# Changes to a nanobody directed at CheW

The target is the chemotaxis protein CheW from Gluconobacter.

Target sequence: MSQILIFSSNNQEYSIDIRCVKEIRNWINSTPVPDSSEFLEGIINIRGSVIPLIDFSKKINASGMKHEKKAIIVVEGNNKIISFSVEDVLEILDFEQENLKDFSNLNLNENCSFFEGIINLENRNIFKIDESLFIKDCIHGD

Starting nanobody, numbered sequentially along the chain: QVQLVESGGGLVQAEGSLRLSCLVSGDISNAFAWGWYRQAPGKQREFVARITASGTLSYADSVRGRFTISKDNSKKTLYLQMGSLQPEDTAVYYCRLLLFEMYWGQGTQVTVSS

Predicted starting complex, target first:
């Protein structure tokens, strides 16, 4: 039994393993980085560490009207720390692997490379993020 | 030290109304989500309604159009206005708060007679 943090962006629900989450905080302005990727909002300072702030909606290449971002999720993996802004944080739930529908049988496009599957729970479809792939993909653009 | 205390339950006739309250104590300045859940006898606890920091409202299909979630930040109180109540709404109702982790209240009984 593991726990997932559920958050939302662009009227869709996403989740990530809570063990990689270092912090959840209210949204704050970042310092812009010149000539950076379109999904990088900027950099922020967390307890003396300077880390990137990724716009989650842009990272997943979402289209349509975007809602105001309310939260920043700070994650760590493979000795890297990043953060990403989301529209809302919803809940923490226990997760059973048997509820995950694997993407392995699908020809995934480039924007789905860090999703490991969909959790169908309580009549909700929740995309599950592979945290290692997500962090790697967010950093890989240097 | 966050504590949640539900109130406002009781016995009500079908088609009646109740307003549940959840008084929150402690520092909640960074709360991200506020919700109501319920558990009927012999059933698993189920989601009823949620309001998030952005103000987004979510309802279970079974209560949409009949229940309204709201909050009063100055009173640190979450509300559930329940209308058009049916016997199937009989349950213990719990409030829930997401800060960095989830907090639960002790629950309040709602009984709807036919």
């Amino acid at each position: 039994m593991s726990q997932i943090l559920i958050f939302s962006s662009n009227n869709q629900e996403y989740s990530i393993d809570i063990r990689c989450v270092k912090e959840i905080r209210n949204w704050i302005n970042s310092t812009p980085v010149p000539d950076s990727s379109e999904f990088l909002e900027g950099i922020i300072n967390i307890r003396g560490s300077v880390i990137p702030l990724i716009d989650f909606s842009k990272k997943i290449n979402a289209s349509g009207m975007k809602h105001e971002k309310k939260a920043i999720i700070v994650v760590e993996g493979n000795n890297k720390i990043i953060s990403f802004s989301v529209e809302d944080v919803l809940e923490i739930l226990d997760f059973e692997q048997e509820n995950l529908k694997d993407f392995s049988n699908l020809n995934l496009n480039e924007n789905c490379s860090f999703f490991e599957g969909i959790i169908n729970l309580e009549n909700r479809n929740i995309f599950k993020i592979d945290e290692s792939l997500f962090i790697k993909d967010c950093i890989h653009g240097d | 030290q966050v504590q949640l205390v539900e109130s406002g339950g009781g016995l009500v006739q079908a088609e009646g109304s109740l307003r549940l309250s959840c008084l929150v104590s402690g520092d909640i300045s960074n709360a991200f989500a506020w919700g109501w859940y319920r558990q009927a006898p012999g059933k698993q606890r189920e989601f009823v309604a949620r309001i998030t920091a952005s103000g987004t409202l979510s309802y279970a299909d079974s209560v949409r159009g009949r229940f309204t979630i709201s909050k009063d930040n100055s009173k640190k109180t979450l509300y559930l206005q329940m209308g058009s109540l049916q016997p199937e709404d009989t349950a213990v109702y719990y409030c829930r708060l997401l800060l960095f982790e989830m907090y639960w209240g002790q629950g309040t009984q709602v009984t709807v007679s036919s």

Every structure and every verdict on binding here comes from computation, not from experiment.

## L98Y

In the starting design, the first incumbent, Leu98 of the binder's CDR3 rests against target Val89, Glu91 and Ile92. With tyrosine in its place, the modelled interface deteriorates, and the change is dropped. No reliable binding pose emerges, perhaps because the longer, rigid side chain does not fit where leucine sits.

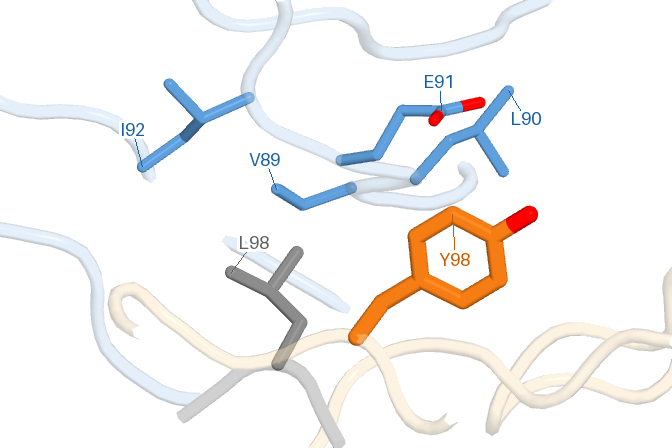
L98Y, with the old side chain in gray, the new one in orange and target Val89, Leu90, Glu91 and Ile92 in blue. The close-ups each come from a single predicted structure, whose polar contacts are dashed; only those that persist from model to model count as bonds in the text.

## F32Q+F100Y

Binder Phe32, in CDR1, contacts target Ile24, Arg25, Ala71 and Val89, while Phe100, in CDR3, lies against target Glu23 and Ile24. Replacing them with glutamine and tyrosine improves the modelled interface greatly, and this design becomes the incumbent.

Gln32 keeps the contacts with target Ile24 and Val89 and adds a hydrogen bond to Asn26, whereas Tyr100 only grazes target Ile24 and Ile92. Binder Asn30 gains packing against target Arg25 and a bond to the Asn26 backbone, while binder Ser54 loses touch with target Lys70. The richer hydrogen bonding of CDR1 may explain the gain, but neither change is tested alone.

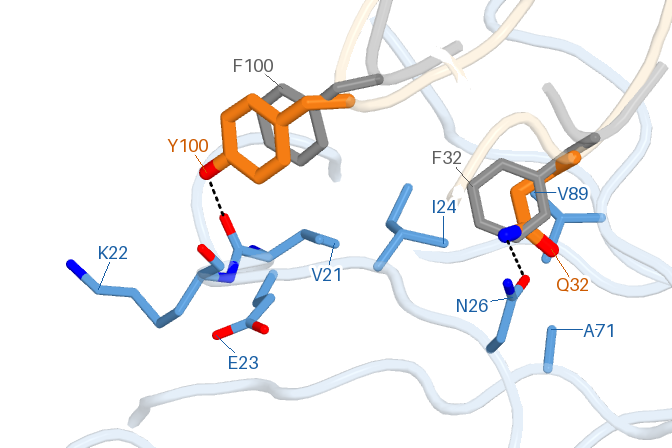
F32Q+F100Y beside target Glu23, Ile24, Asn26, Ala71 and Val89.

## R50E

Arg50, in the binder's CDR2, leans on target Leu90 and forms a salt bridge with Glu91, despite the target's positive Arg124 nearby. On reversing its charge with glutamate, the modelled interface deteriorates sharply, so arginine stays. The binder cannot be placed with confidence. Repulsion from Glu91 probably outweighs any attraction to Arg124.

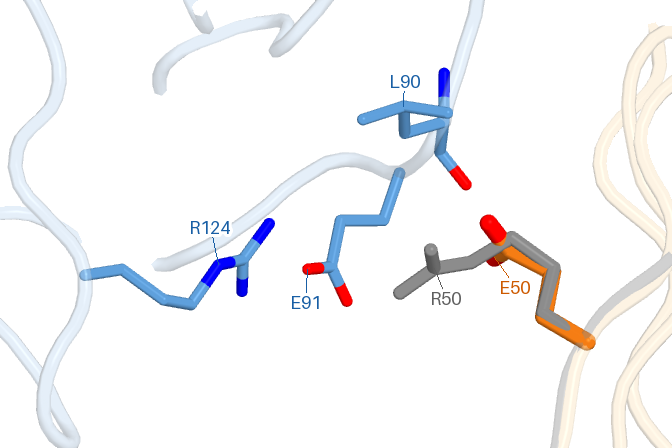
R50E laid onto the incumbent's pose, with target Leu90, Glu91 and Arg124.

## S54N

Binder Ser54, in CDR2, hydrogen-bonds to target Asp88. Asparagine leaves the modelled interface essentially unchanged and is not adopted. It packs against target Lys69 and Asp88, which may roughly compensate for the lost bond.

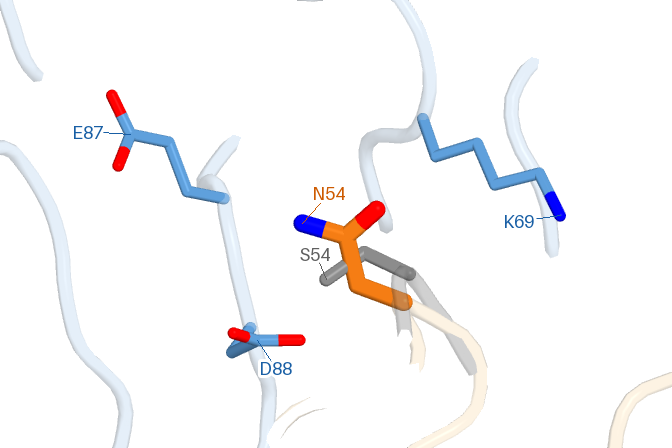
S54N near target Lys69, Glu87 and Asp88.

## S54D+L98F

Aspartate replaces binder Ser54, the partner of target Asp88, and phenylalanine replaces binder Leu98, which lies along the target strand from Val89 to Ile92. The modelled interface deteriorates severely, and both changes are discarded. There is no dependable pose to inspect. Aspartate may repel Asp88, and the ring may fit poorly, as suspected for tyrosine, but the effects cannot be separated.

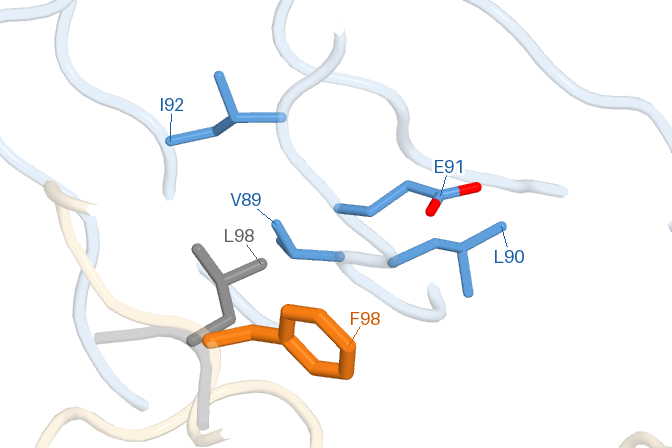
L98F laid onto the incumbent's pose, with target Val89, Leu90, Glu91 and Ile92.

## A33I

Ala33, in the binder's CDR1, makes only glancing contact with target Val89 and Leu90. With isoleucine there, the modelled interface deteriorates markedly, and alanine is retained. No convincing pose remains, suggesting that this position lacks room for a branched side chain. A light contact need not signal a cavity to fill.

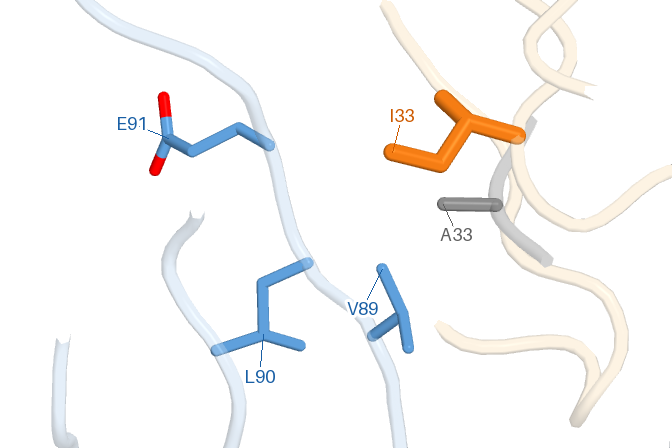
A33I beside target Val89, Leu90 and Glu91.

## M102K

This design puts lysine in place of binder Met102, a CDR3 residue resting against target Glu91 and Ile92. The modelled interface deteriorates, and the incumbent stands. Lys102 finds no lasting contact, even with the acidic Glu91, so the change apparently surrenders nonpolar packing without earning a salt bridge.

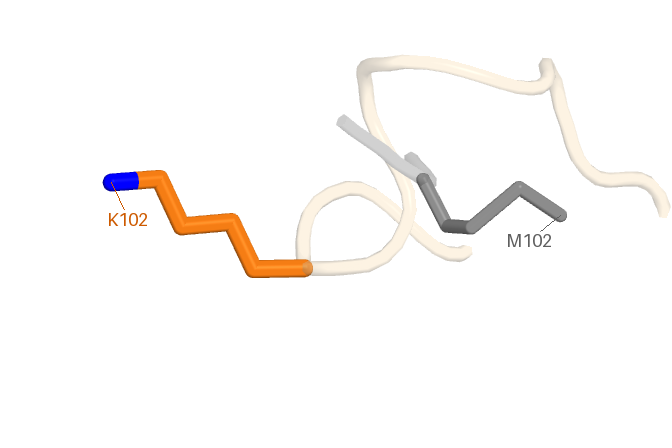
M102K, with the old binder laid onto the new pose and no target residue near enough to draw.

## S54K

Binder Ser54, hydrogen-bonded to target Asp88, becomes lysine. The modelled interface holds about level, so serine remains. Lys54 forms a salt bridge with target Glu87 and touches Asp88, while binder Leu98 loses contact with target Val89. The gains and losses seem to cancel.

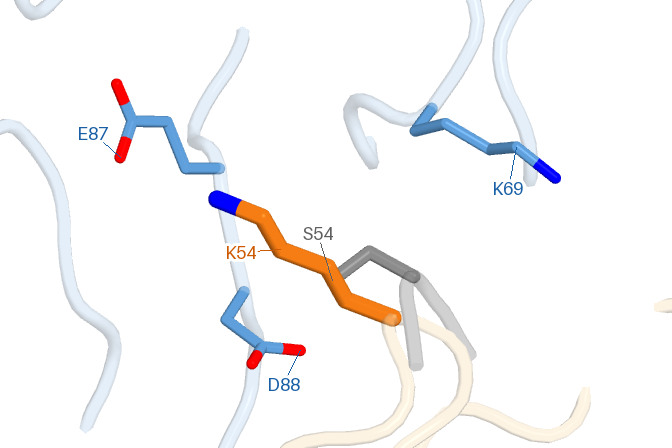
S54K with target Lys69, Glu87 and Asp88.

## N30F+A53L

Binder Asn30, in CDR1, lies against target Arg25 and hydrogen-bonds to the backbone and side chain of Asn26. Binder Ala53, in CDR2, just brushes target Lys69 and Asp88. When they become phenylalanine and leucine, the modelled interface deteriorates, and neither change is kept.

Phe30 only skims target Ile24 and Asn26, and Leu53 scarcely reaches target Asn26 and Asp88, although binder Ser54 gains a backbone hydrogen bond to Asp88. Losing the bonds of Asn30 for so little packing is a plausible cause, though Leu53 may contribute.

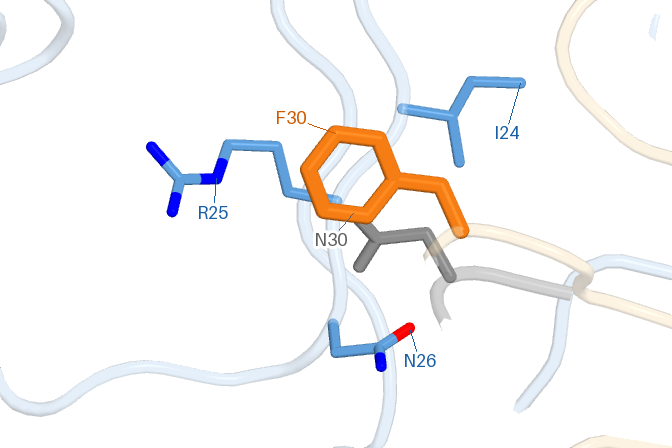
N30F beside target Ile24, Arg25 and Asn26.

## R50D+T56K

In CDR2, aspartate replaces binder Arg50, which contacts target Leu90 and pairs with Glu91, and lysine replaces binder Thr56, which hydrogen-bonds to target Asp88. The result is a steep deterioration of the modelled interface, and the incumbent is kept. The pose is uncertain. As with R50E, an acid facing Glu91 could be responsible, but the share due to Lys56 is unknown.

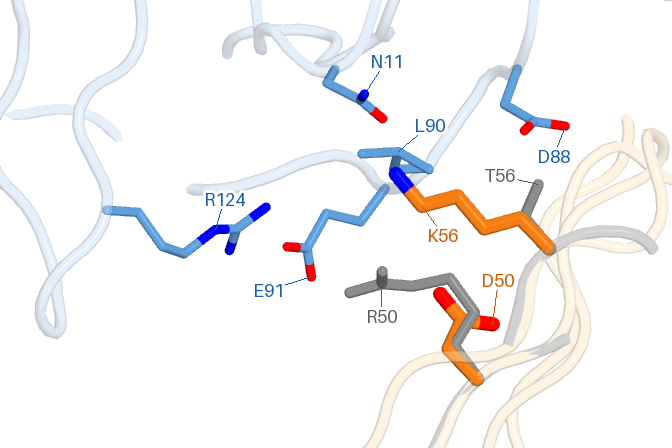
R50D+T56K laid onto the incumbent's pose, with target Asp88, Leu90, Glu91 and Arg124.

## A53R

Binder Ala53, in faint contact with target Lys69 and Asp88, becomes arginine. The modelled interface improves, making this design the incumbent.

Arg53 hydrogen-bonds to the backbone of target Lys69 and Glu87 and packs against Lys70 and Ala71. Binder Ser54 also gains a backbone bond to target Asp88. Arginine likely suits the site because it is long enough to bring hydrogen-bond donors to backbone carbonyls beyond alanine's reach.

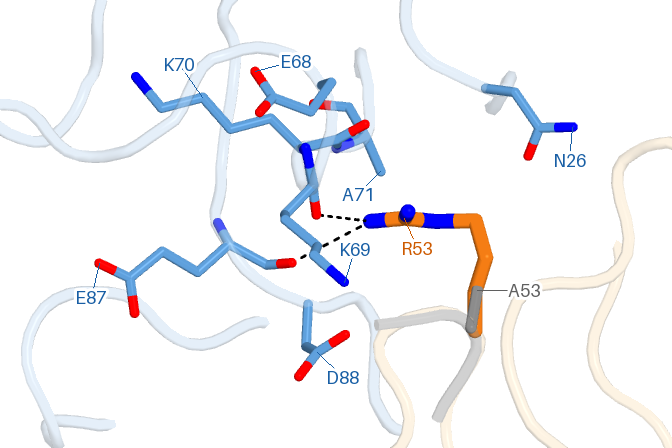
A53R among target Lys69, Lys70, Ala71, Glu87 and Asp88.

## S29E+S54T

Binder Ser29, in CDR1, bonds through its backbone to target Asn26, and binder Ser54 bonds through backbone and side chain to target Asp88. With glutamate and threonine in their places, the modelled interface improves, and both changes are carried forward.

Glu29 preserves the backbone bond. Thr54 keeps a side-chain bond to Asp88 and packs against it, though its backbone bond is gone. Threonine may help by combining a hydroxyl with extra bulk, but the contacts do not establish which change matters.

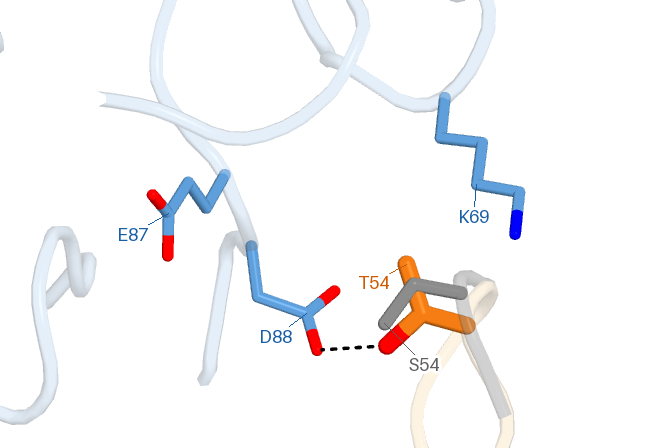
S54T near target Lys69, Glu87 and Asp88.

## R53H

In the incumbent, binder Arg53 bonds to the backbone of target Lys69 and Glu87, touches Ala71 and forms a salt bridge with Asp88. The modelled interface deteriorates when histidine takes over, so arginine stays. His53 contacts target Lys69 and hydrogen-bonds to Asp88, and binder Thr56 regains its own bond to Asp88. Shorter and mostly neutral, histidine probably cannot make up for the backbone bonds and the charge pair.

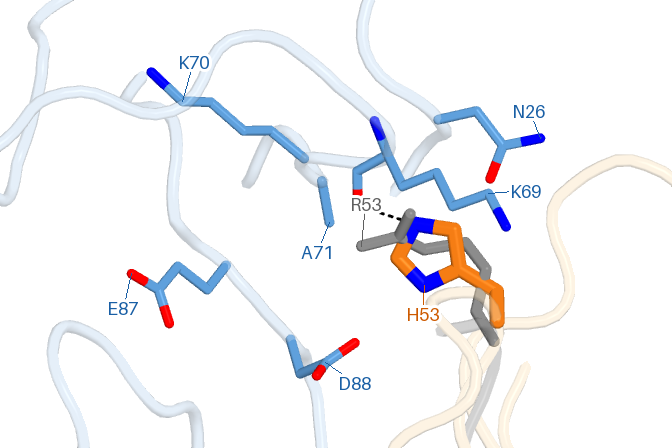
R53H among target Lys69, Ala71, Glu87 and Asp88.

## N30R+R50G

Arginine replaces binder Asn30, which touches target Arg25 and bonds to the Asn26 backbone, while glycine replaces binder Arg50, the partner of target Leu90 and Glu91. Here the modelled interface deteriorates heavily, and the design is set aside. No trustworthy pose is found. Since glycine adds no negative charge, simply losing the contacts of Arg50 may be costly, although Arg30 could also be at fault.

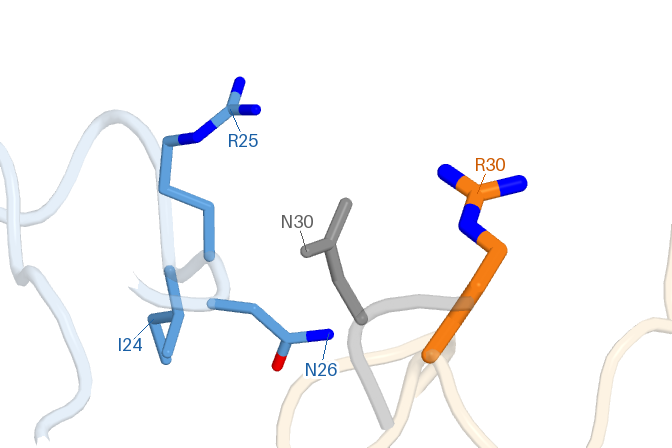
N30R laid onto the incumbent's pose, with target Ile24, Arg25 and Asn26.

## Q32A

Binder Gln32 sits against target Ile24 and Val89 and hydrogen-bonds to Asn26. Once it is trimmed to alanine, the modelled interface deteriorates drastically, and glutamine is retained. The binder has no well-defined pose. Presumably a methyl group cannot span the two target strands that both glutamine and phenylalanine reach.

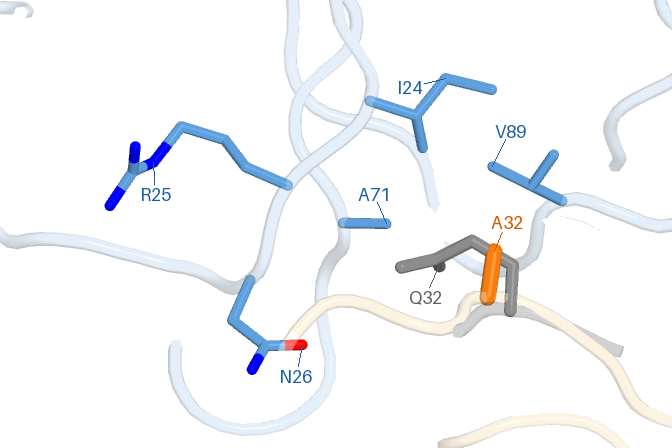
Q32A with target Ile24, Asn26, Ala71 and Val89.

## Y100S

Tyr100, in the binder's CDR3, now rests against target Glu23. With serine there, the modelled interface improves, and the design becomes the incumbent. Ser100 hydrogen-bonds to the backbone of target Ile24. A hydroxyl on a short side chain seems able to meet this strand in a way that neither aromatic residue does.

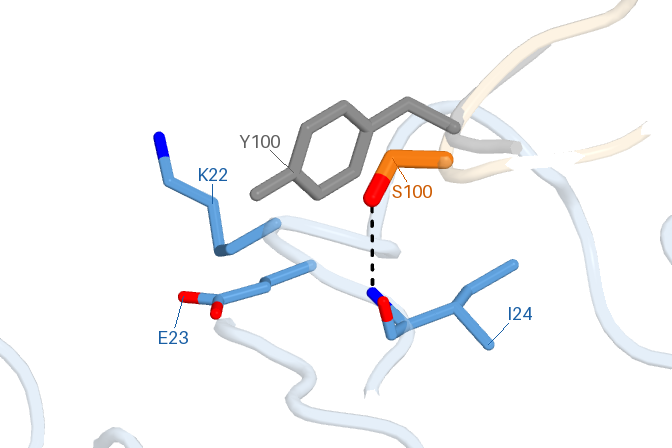
Y100S beside target Lys22, Glu23 and Ile24.

## S29E+F32Q+A53R+S54T+F100S

The best design overall carries these changes relative to the start. Its modelled interface is greatly improved and is predicted with confidence.

Final sequence: QVQLVESGGGLVQAEGSLRLSCLVSGDIENAQAWGWYRQAPGKQREFVARITRTGTLSYADSVRGRFTISKDNSKKTLYLQMGSLQPEDTAVYYCRLLLSEMYWGQGTQVTVSS

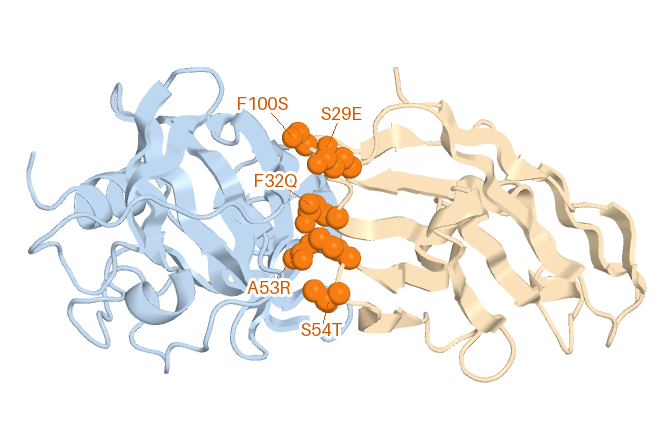
The whole final complex, with CheW in pale blue, the binder in pale orange and the side chains that differ from the start as orange spheres.

## What CheW wants from a binder

The predictions favor a binder that engages two target strands, Glu23 to Asn26 and Glu87 to Ile92. Along the first, they favor polar side chains that can hydrogen-bond: binder Asn30 and Gln32 to target Asn26, and a small Ser100 to the backbone of target Ile24. Gln32 also has the length to reach target Val89. Binder Glu29 is compatible, though it bonds only through its backbone.

Along the second, acidic strand, the predictions favor arginine at binder positions 50 and 53, paired with target Glu91 and Asp88 respectively. Binder Thr52 and Thr54 offer hydroxyls to Asp88, and framework Tyr37 bonds to Glu91, although positions 37 and 52 are never varied. Position 54 tolerates several polar residues. The nonpolar binder residues Leu98 and Met102 cover target Ile92.

The predictions disfavor replacing binder Arg50, especially with an acid, shortening Gln32 to alanine, and enlarging Ala33 to isoleucine. They also weigh against aromatic rings at position 98, histidine in place of Arg53 and lysine at position 102. Designs with bulky replacements for Asn30 fare poorly too, though each includes another change.